Side-chain changes in a minibinder against bacterioferritin

The binder covers a mostly helical surface of bacterioferritin, an iron-storage protein, here from Myxococcia. Leucines, a tyrosine and a glycine form a largely nonpolar patch, with acidic residues around it and arginines to one side. All structures and outcomes described here are computational predictions, and none has been tested experimentally.

Target sequence: MQPFQADHDSIDRNARQNLAKGAVTAGNDADVAEVIDALNHALATELVCELRYRAHYHAADDEGELNVAGEFLEHAQQERAHGEKLAARIAQLGGQPDFNPSTLLERSHADYTKPGSIDKMLEDNLVAERQAIQVYTKLIRWLGDHDPTSRRLIEEILEQEEEHADDLAGLRKRLSTRSRGNGV

Starting binder, 69 residues: MESEEEKLKRVAKEAGFDSFEDLIDYIKSLPKDDEGEDLQRAFLKYVRVFYSGGFSERGMVRFLRRLKR

Co-folded model of the target and the binder:
């Protein structure tokens, strides 16, 4: 393994150029415009997921399924937190976070579905989580080592989306083993 | 001015618990069956979201009232 070496003269010269770009330095060799676009699609995905979980929370709560409702409520808040982090990174890269509701569903990688039965909502949310997981896995690979900060952010989000999927799968299994209504 | 903990204590009283300690004692006293475990899991989730600012006081009062049946 070769020793780490930095070229001070090149680093200093690049640090003095383009100061208005702030945190975006020559060390980031991604196409920043393409990164901003990808992050805006992730932002839309998180916003759609938050809205879906909030709608499903109310439906589960109305049915008295407090543990399921609590799960949807907790997931909704976490999706909101993901959205805030994405928006902050987009702005840091010099982009504008896109909160336009008229194009939100079109930009999202994950589905929105209206509330249904408890079983249907658990399935729908798990499908949407699995959509987001697959896209974020590809996004991480696409980012590669070109924008490490954006990659780390998506990795953090992906970890939580996988936890969401695991939670939902566990709830589906637990509910499917209950004898509730089984004897008609 | 008012911390999230102070808000939860006030909400617990509004929901009909004599104190925050009474709420906690009630949660600890829940049966160990499936329903009791579900209620404990729900309580922890609602409190976590409430402390993060993601759940309203009115919603929390409604939830706590339903814990008591």
């Amino acid at each position: 393994m070769q020793p780490f070496q930095a070229d001070h003269d090149s680093i200093d010269r690049n640090a003095r150029q383009n100061l208005a770009k702030g945190a975006v330095t020559a060390g980031n060799d991604a196409d920043v415009a393409e990164v901003i676009d990808a992050l805006n699609h992730a932002l839309a995905t998180e916003l759609v997921c938050e809205l879906r979980y909030r709608a499903h929370y109310h439906a589960a709560d109305d049915e008295g399924e407090l543990n399921v409702a609590g799960e949807f409520l907790e997931h909704a808040q976490q999706e909101r937190a993901h959205g805030e982090k994405l928006a902050a990174r987009i702005a840091q890269l010099g982009g504008q976070p896109d909160f336009n509701p008229s194009t939100l569903l079109e930009r999202s990688h994950a589905d929105y579905t209206k509330p249904g039965s408890i079983d249907k909502m658990l399935e729908d949310n798990l499908v949407a989580e699995r959509q987001a997981i697959q896209v974020y896995t590809k996004l991480i690979r696409w980012l590669g080592d070109h924008d490490p900060t954006s990659r780390r952010l998506i990795e953090e989000i992906l970890e939580q989306e996988e936890e969401h999927a695991d939670d939902l799968a566990g709830l589906r299994k637990r509910l499917s083993t209950r004898s509730r209504g089984n004897g008609v | 001015m008012e911390s999230e903990e102070e808000k939860l204590k006030r909400v617990a009283k509004e929901a009909g618990f004599d104190s925050f300690e009474d709420l906690i004692d009630y949660i600890k006293s829940l049966p160990k069956d499936d329903e009791g475990e579900d209620l404990q899991r729900a309580f922890l989730k609602y409190v976590r979201v409430f402390y993060s600012g993601g759940f309203s006081e009115r919603g929390m009062v409604r939830f706590l009232r339903r814990l008591k049946r």

Each variant is made from the baseline, meaning the best design so far, and compared with it. Changes carry forward only when a variant becomes the new baseline.

The first variant changes leucine 39 to arginine and alanine 42 to aspartate, both in the binder's third helix. Leu39 only grazes target Leu66, while Ala42 rests against it. Computed binding goes down sharply, and the binder has no reliable placement. Putting charges beside a nonpolar leucine is plausibly costly, though the two effects cannot be separated.

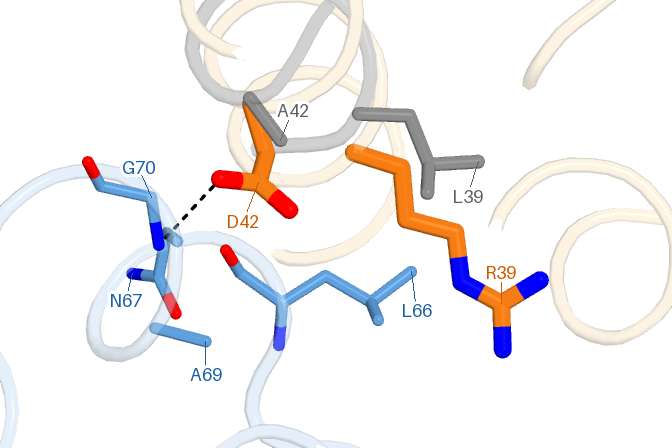
Leucine 39 to arginine and alanine 42 to aspartate, with old side chains in gray, new ones in orange, and target Leu66, Asn67, Ala69 and Gly70 in blue. Each close-up shows one of several predicted models, with close polar atoms joined by dashes; the text follows the consensus of the predictions, so the two can differ.

One turn further along the helix, the change is tyrosine 46 to alanine. The ring lies against target Tyr57, Gly70 and Leu73. This variant is predicted to bind worse. Ala46 hardly reaches Leu73, and contacts gained elsewhere apparently do not make up for the missing ring.

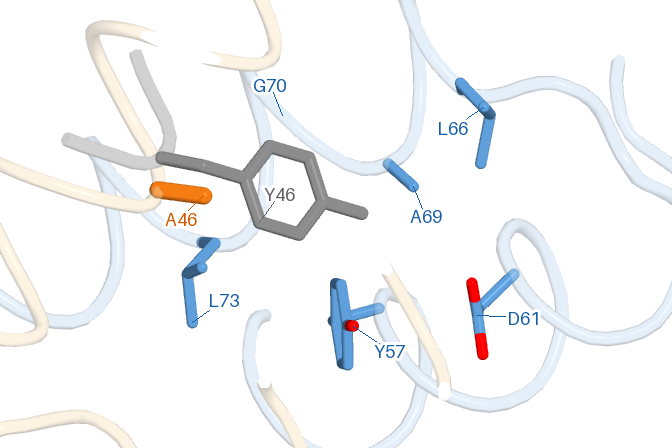
Tyrosine 46 to alanine, near target Tyr57, Gly70 and Leu73.

Changing tyrosine 46 to leucine offers those same target residues a branched, nonpolar side chain. Predicted affinity falls steeply, and no dependable binding arrangement emerges. Hydrophobicity alone seems insufficient: glycine leaves a shallow, open spot on a helix, which a flat ring may cover especially well.

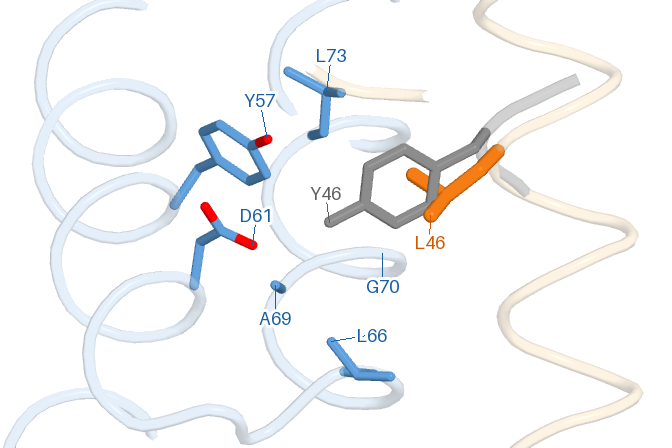
Tyrosine 46 to leucine, near target Tyr57, Gly70 and Leu73.

Next comes glutamate 37 to aspartate, shortening a third-helix side chain that has no consistent contact with the target. Computed binding is essentially unchanged, and the baseline stays. Asp37 also finds no steady partner, so probably little is gained or lost.

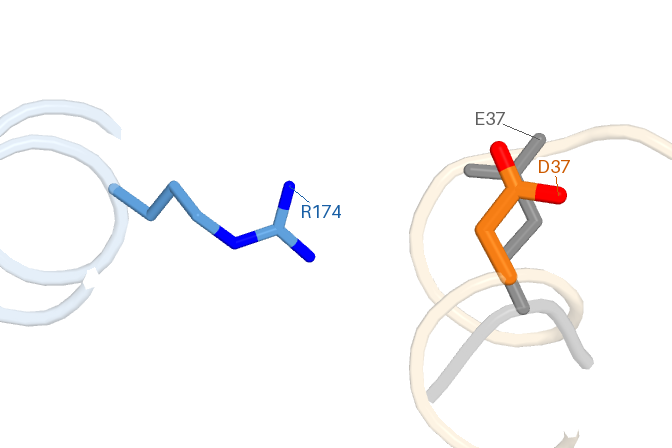
Glutamate 37 to aspartate, shown with target Arg174.

Valine 49 to alanine trims a third-helix residue nestled against target Leu73, Glu74 and Gln77. The change is predicted to impair binding. The binder's placement becomes uncertain, but a reasonable inference is that valine's methyl groups fill space that alanine leaves empty.

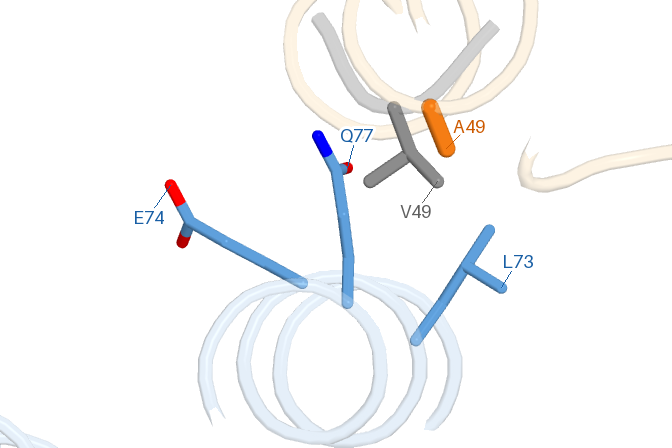
Valine 49 to alanine, beside target Leu73, Glu74 and Gln77.

Another variant combines alanine 42 to lysine with phenylalanine 55 to asparagine. Ala42 touches target Leu66, and Phe55, in the loop after the third helix, leans on target Tyr57 and Leu73. The pair is predicted to diminish binding greatly, leaving no trustworthy picture of the complex. Crowding at position 42, lost nonpolar contact at position 55, or both could be responsible.

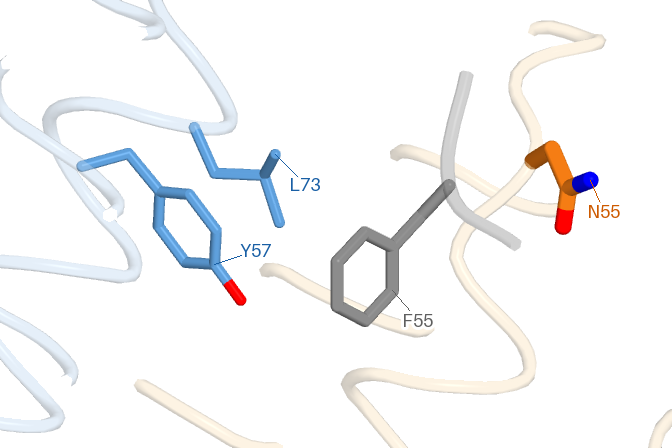
Phenylalanine 55 to asparagine near target Tyr57 and Leu73, with the variant laid onto the earlier design's pose.

Arginine 41 to asparagine replaces a positive third-helix residue that sits close to target Arg174, also positive. Predicted affinity rises substantially, and this variant becomes the baseline. Asn41 merely brushes target Asn67, but Arg174 gains a salt bridge with binder Glu37 and a hydrogen bond with the backbone of binder Asp34. The likely benefit is relief of repulsion, which lets neighbouring residues engage the arginine.

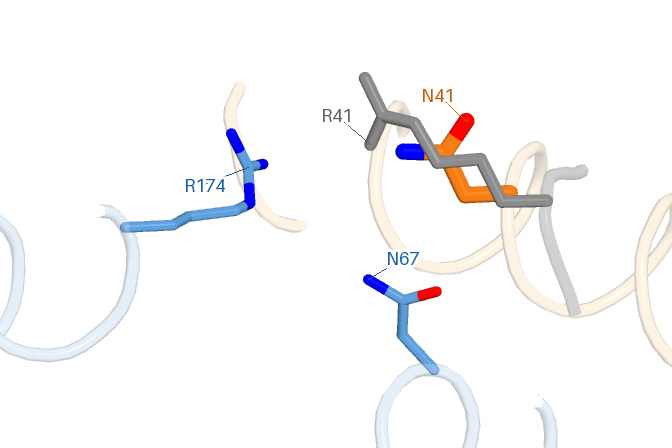
Arginine 41 to asparagine, near target Asn67 and Arg174.

With Asn41 in place, the next change is aspartate 34 to phenylalanine, early in the third helix. Asp34 holds target Arg174 through a salt bridge and that backbone hydrogen bond. Computed binding goes up, and Phe34 joins the baseline. The backbone bond survives, and the ring lies against target Arg174 and Arg178. Arginine's long chain and flat tip are good surfaces for an aromatic ring, which may outweigh losing both Asp34's salt bridge and one between binder Asp38 and Arg178.

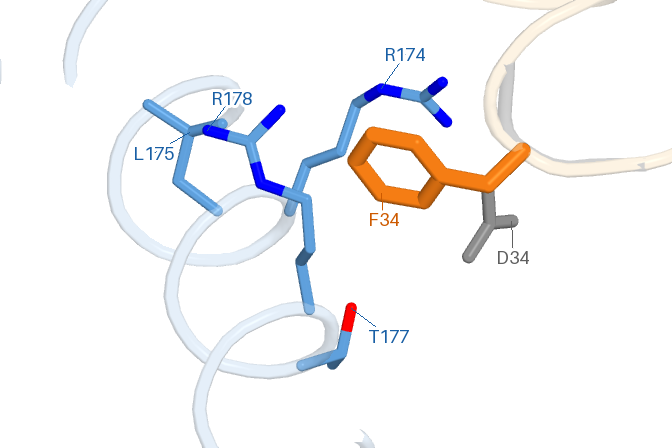
Aspartate 34 to phenylalanine, beside target Arg174, Leu175, Thr177 and Arg178.

The following variant pairs glycine 54 to tyrosine, in the loop, with arginine 66 to lysine, in the fourth helix. Binder Gly54 scarcely meets target Leu73 and Gln77. Binder Arg66 touches target Leu66 and bonds to both the side chain and backbone of target Asp61. Together the changes are predicted to boost binding, and both enter the baseline. Lys66 keeps the arginine's contacts, while Tyr54 hydrogen-bonds to target Glu50 and settles among target Arg54, Leu73, Ala76, Gln77 and Arg80. This added surface is a plausible explanation, although neither change is made alone.

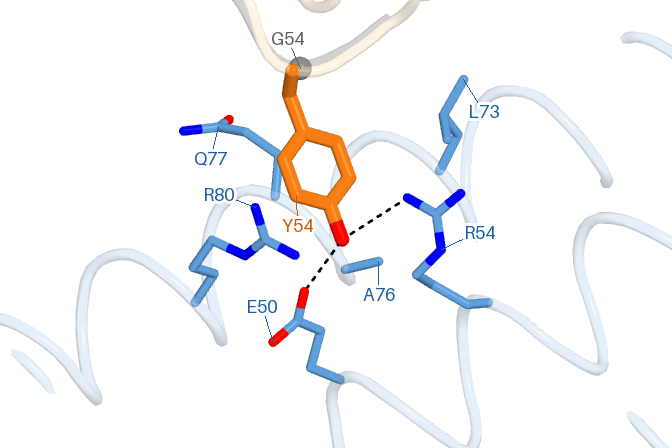
Glycine 54 to tyrosine, among target Glu50, Arg54, Leu73, Ala76, Gln77 and Arg80.

Lysine 45 to asparagine alters the middle of the third helix. Lys45 lies across target Gly70 and Glu71, forming a salt bridge with Glu71 and a hydrogen bond with target Asn67. Predicted affinity falls. Asn45 still touches Gly70 and hydrogen-bonds to Glu71, but the salt bridge and the Asn67 bond disappear, suggesting that lysine's reach and charge are useful here.

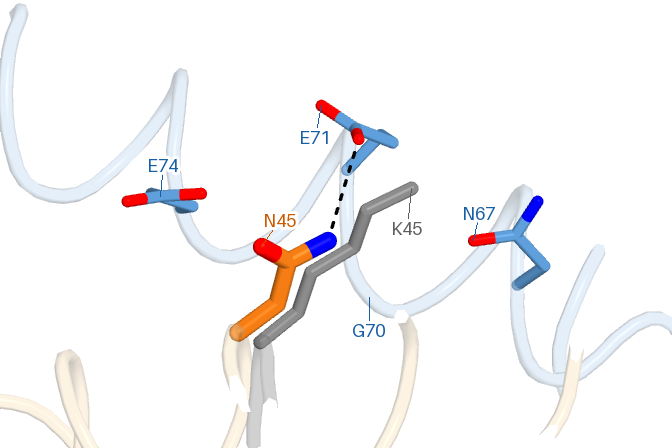
Lysine 45 to asparagine, near target Asn67, Gly70, Glu71 and Glu74.

Tyrosine 46 to leucine returns, now alongside serine 52 to leucine near the end of the third helix. Tyr46 covers target Tyr57, Gly70 and Leu73, and Ser52 touches target Gln77. The variant is predicted to bind worse. Leu52 stays against Gln77, whereas Leu46 retains only Gly70. This fits the earlier evidence for a ring at position 46, though Leu52 may share the cost.

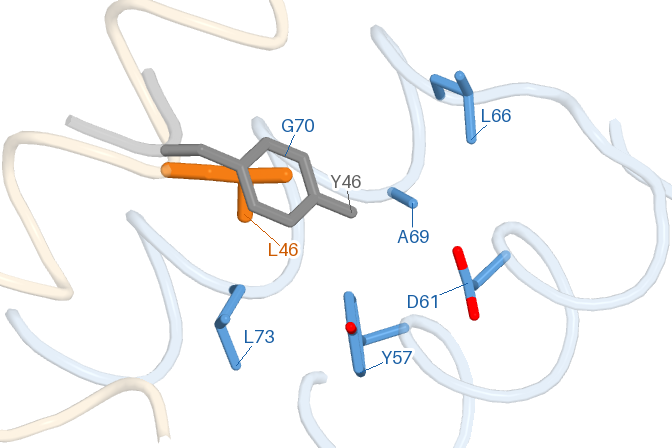
Tyrosine 46 to leucine, shown with target Tyr57, Leu66, Gly70 and Leu73.

Alanine 42 to tyrosine comes together with lysine 66 to asparagine. In this baseline Ala42 sits against target Leu66 and Asn67, while binder Lys66 bonds to target Asp61 and touches Leu66. Computed binding drops a long way. Tyr42 reaches target Asn67 and Glu71, and binder Asn66 loses the bonds to Asp61. Binder Phe34 and Glu37 also lose their polar links to target Arg174. The bulky ring may shift the helix, and the missing positive charge may contribute.

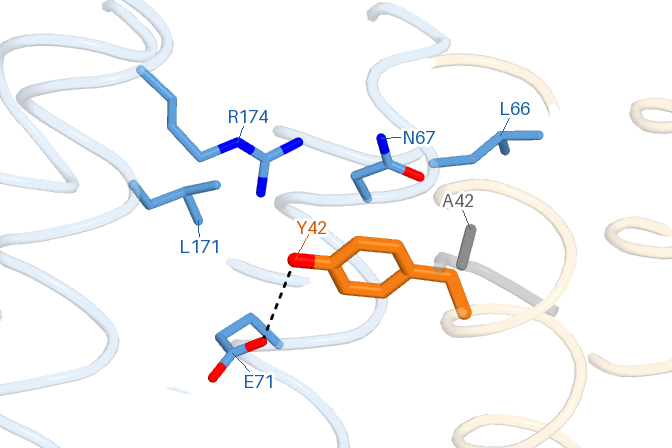
Alanine 42 to tyrosine, near target Leu66, Asn67, Glu71 and Arg174.

In the fourth helix, arginine 62 to isoleucine replaces a residue that forms a salt bridge with target Asp61. Predicted affinity holds about level, so the baseline keeps Arg62. Ile62 makes no lasting contact with the target. The bridge appears dispensable, perhaps because binder Lys66 still pairs with the same aspartate.

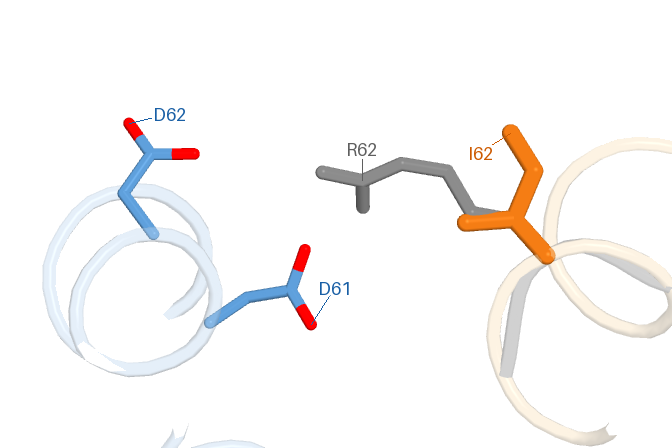
Arginine 62 to isoleucine, near target Asp61 and Asp62.

Tyrosine 54 to aspartate puts a short acid in place of the loop ring that bonds to target Glu50 and contacts the surface around target Leu73 and Arg80. The change is predicted to diminish binding. Asp54 touches only target Gln77 and forms no salt bridge with the nearby arginines. This supports the idea that tyrosine's broad contact matters.

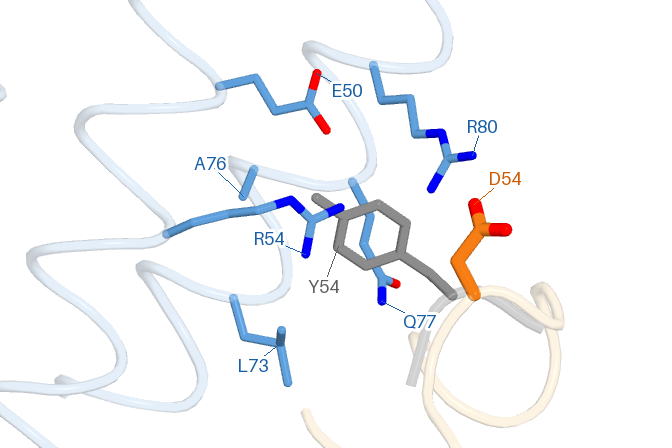
Tyrosine 54 to aspartate, among target Glu50, Arg54, Leu73, Ala76, Gln77 and Arg80.

A further variant changes phenylalanine 34 to methionine and phenylalanine 55 to histidine. Phe34 rests on target Arg174 and Arg178, and Phe55 on target Tyr57 and Leu73. Computed binding goes down. Met34 preserves the contacts at its position, but His55 loses Tyr57. A smaller, more polar ring may suit this patch less well, although a cost from methionine cannot be excluded.

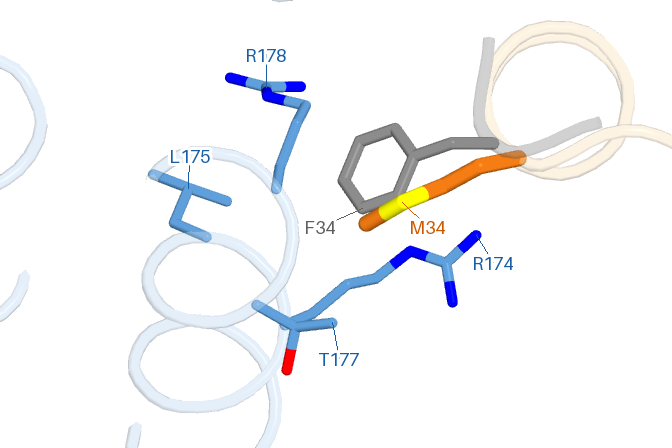
Phenylalanine 34 to methionine, beside target Arg174, Leu175, Thr177 and Arg178.

Alanine 42 to glutamine, made alone, lengthens the side chain facing target Leu66 and Asn67. It is predicted to impair binding severely. Gln42 keeps both neighbours and adds a hydrogen bond to the Asn67 backbone, yet binder Phe34 loses its hold on target Arg174 and Arg178. Every variant with a larger residue at position 42 fares much worse, suggesting that alanine's small size lets the helix seat closely.

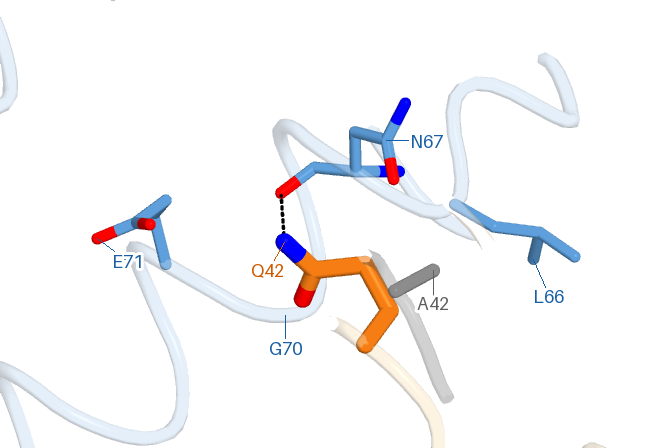
Alanine 42 to glutamine, near target Leu66, Asn67, Gly70 and Glu71.

Phenylalanine 34 to glutamine is combined with valine 49 to alanine. Phe34 lies on target Arg174 and Arg178, and Val49 against target Leu73 and Glu74. This variant is predicted to bind far worse. Gln34 only skims Arg174, Ala49 keeps just Leu73, and binder Glu37 loses its salt bridge. Contact probably loosens toward both ends of the helix, with each change's share unknown.

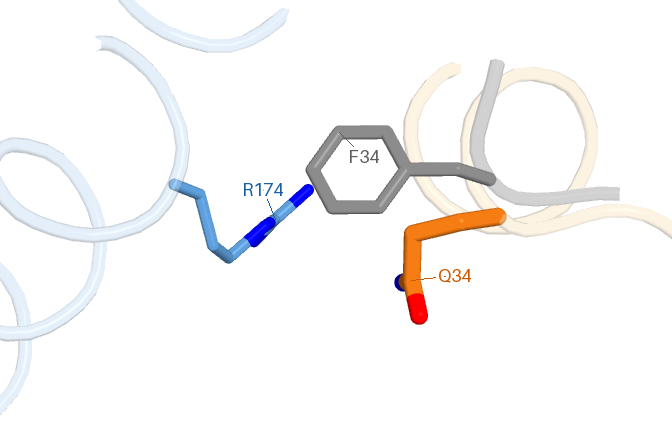
Phenylalanine 34 to glutamine near target Arg174, with the old binder laid onto the new pose.

The best design overall carries aspartate 34 to phenylalanine, arginine 41 to asparagine, glycine 54 to tyrosine and arginine 66 to lysine. It is predicted to bind far better than the starting binder, and its interface is modelled with confidence.

Final sequence: MESEEEKLKRVAKEAGFDSFEDLIDYIKSLPKDFEGEDLQNAFLKYVRVFYSGYFSERGMVRFLRKLKR

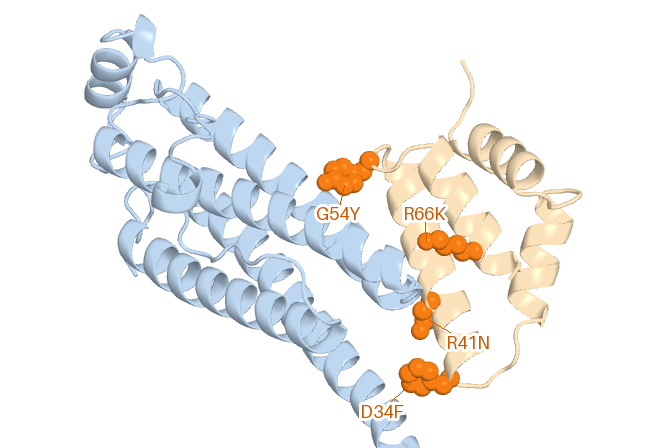
The whole final complex, with the target in pale blue, the binder in pale orange, and side chains that differ from the start as orange spheres.

On this target, the predictions favor a closely fitted core, with binder Tyr46, Val49 and probably Phe55 covering the patch around target Tyr57, Gly70 and Leu73, and a small alanine at position 42 against target Leu66. A long, positive Lys45 suits target Glu71. At one edge, they favor a neutral residue at position 41 and an aromatic ring at position 34, beside target Arg174 and Arg178. At the other, they favor a loop tyrosine at position 54 reaching toward target Glu50. Either lysine or arginine at binder position 66 can pair with target Asp61, while position 62 tolerates losing its charge. The changes to avoid, by these predictions, are enlarging position 42, placing positive charge at position 41, shortening position 45 or 49, and trading the interface rings for smaller side chains.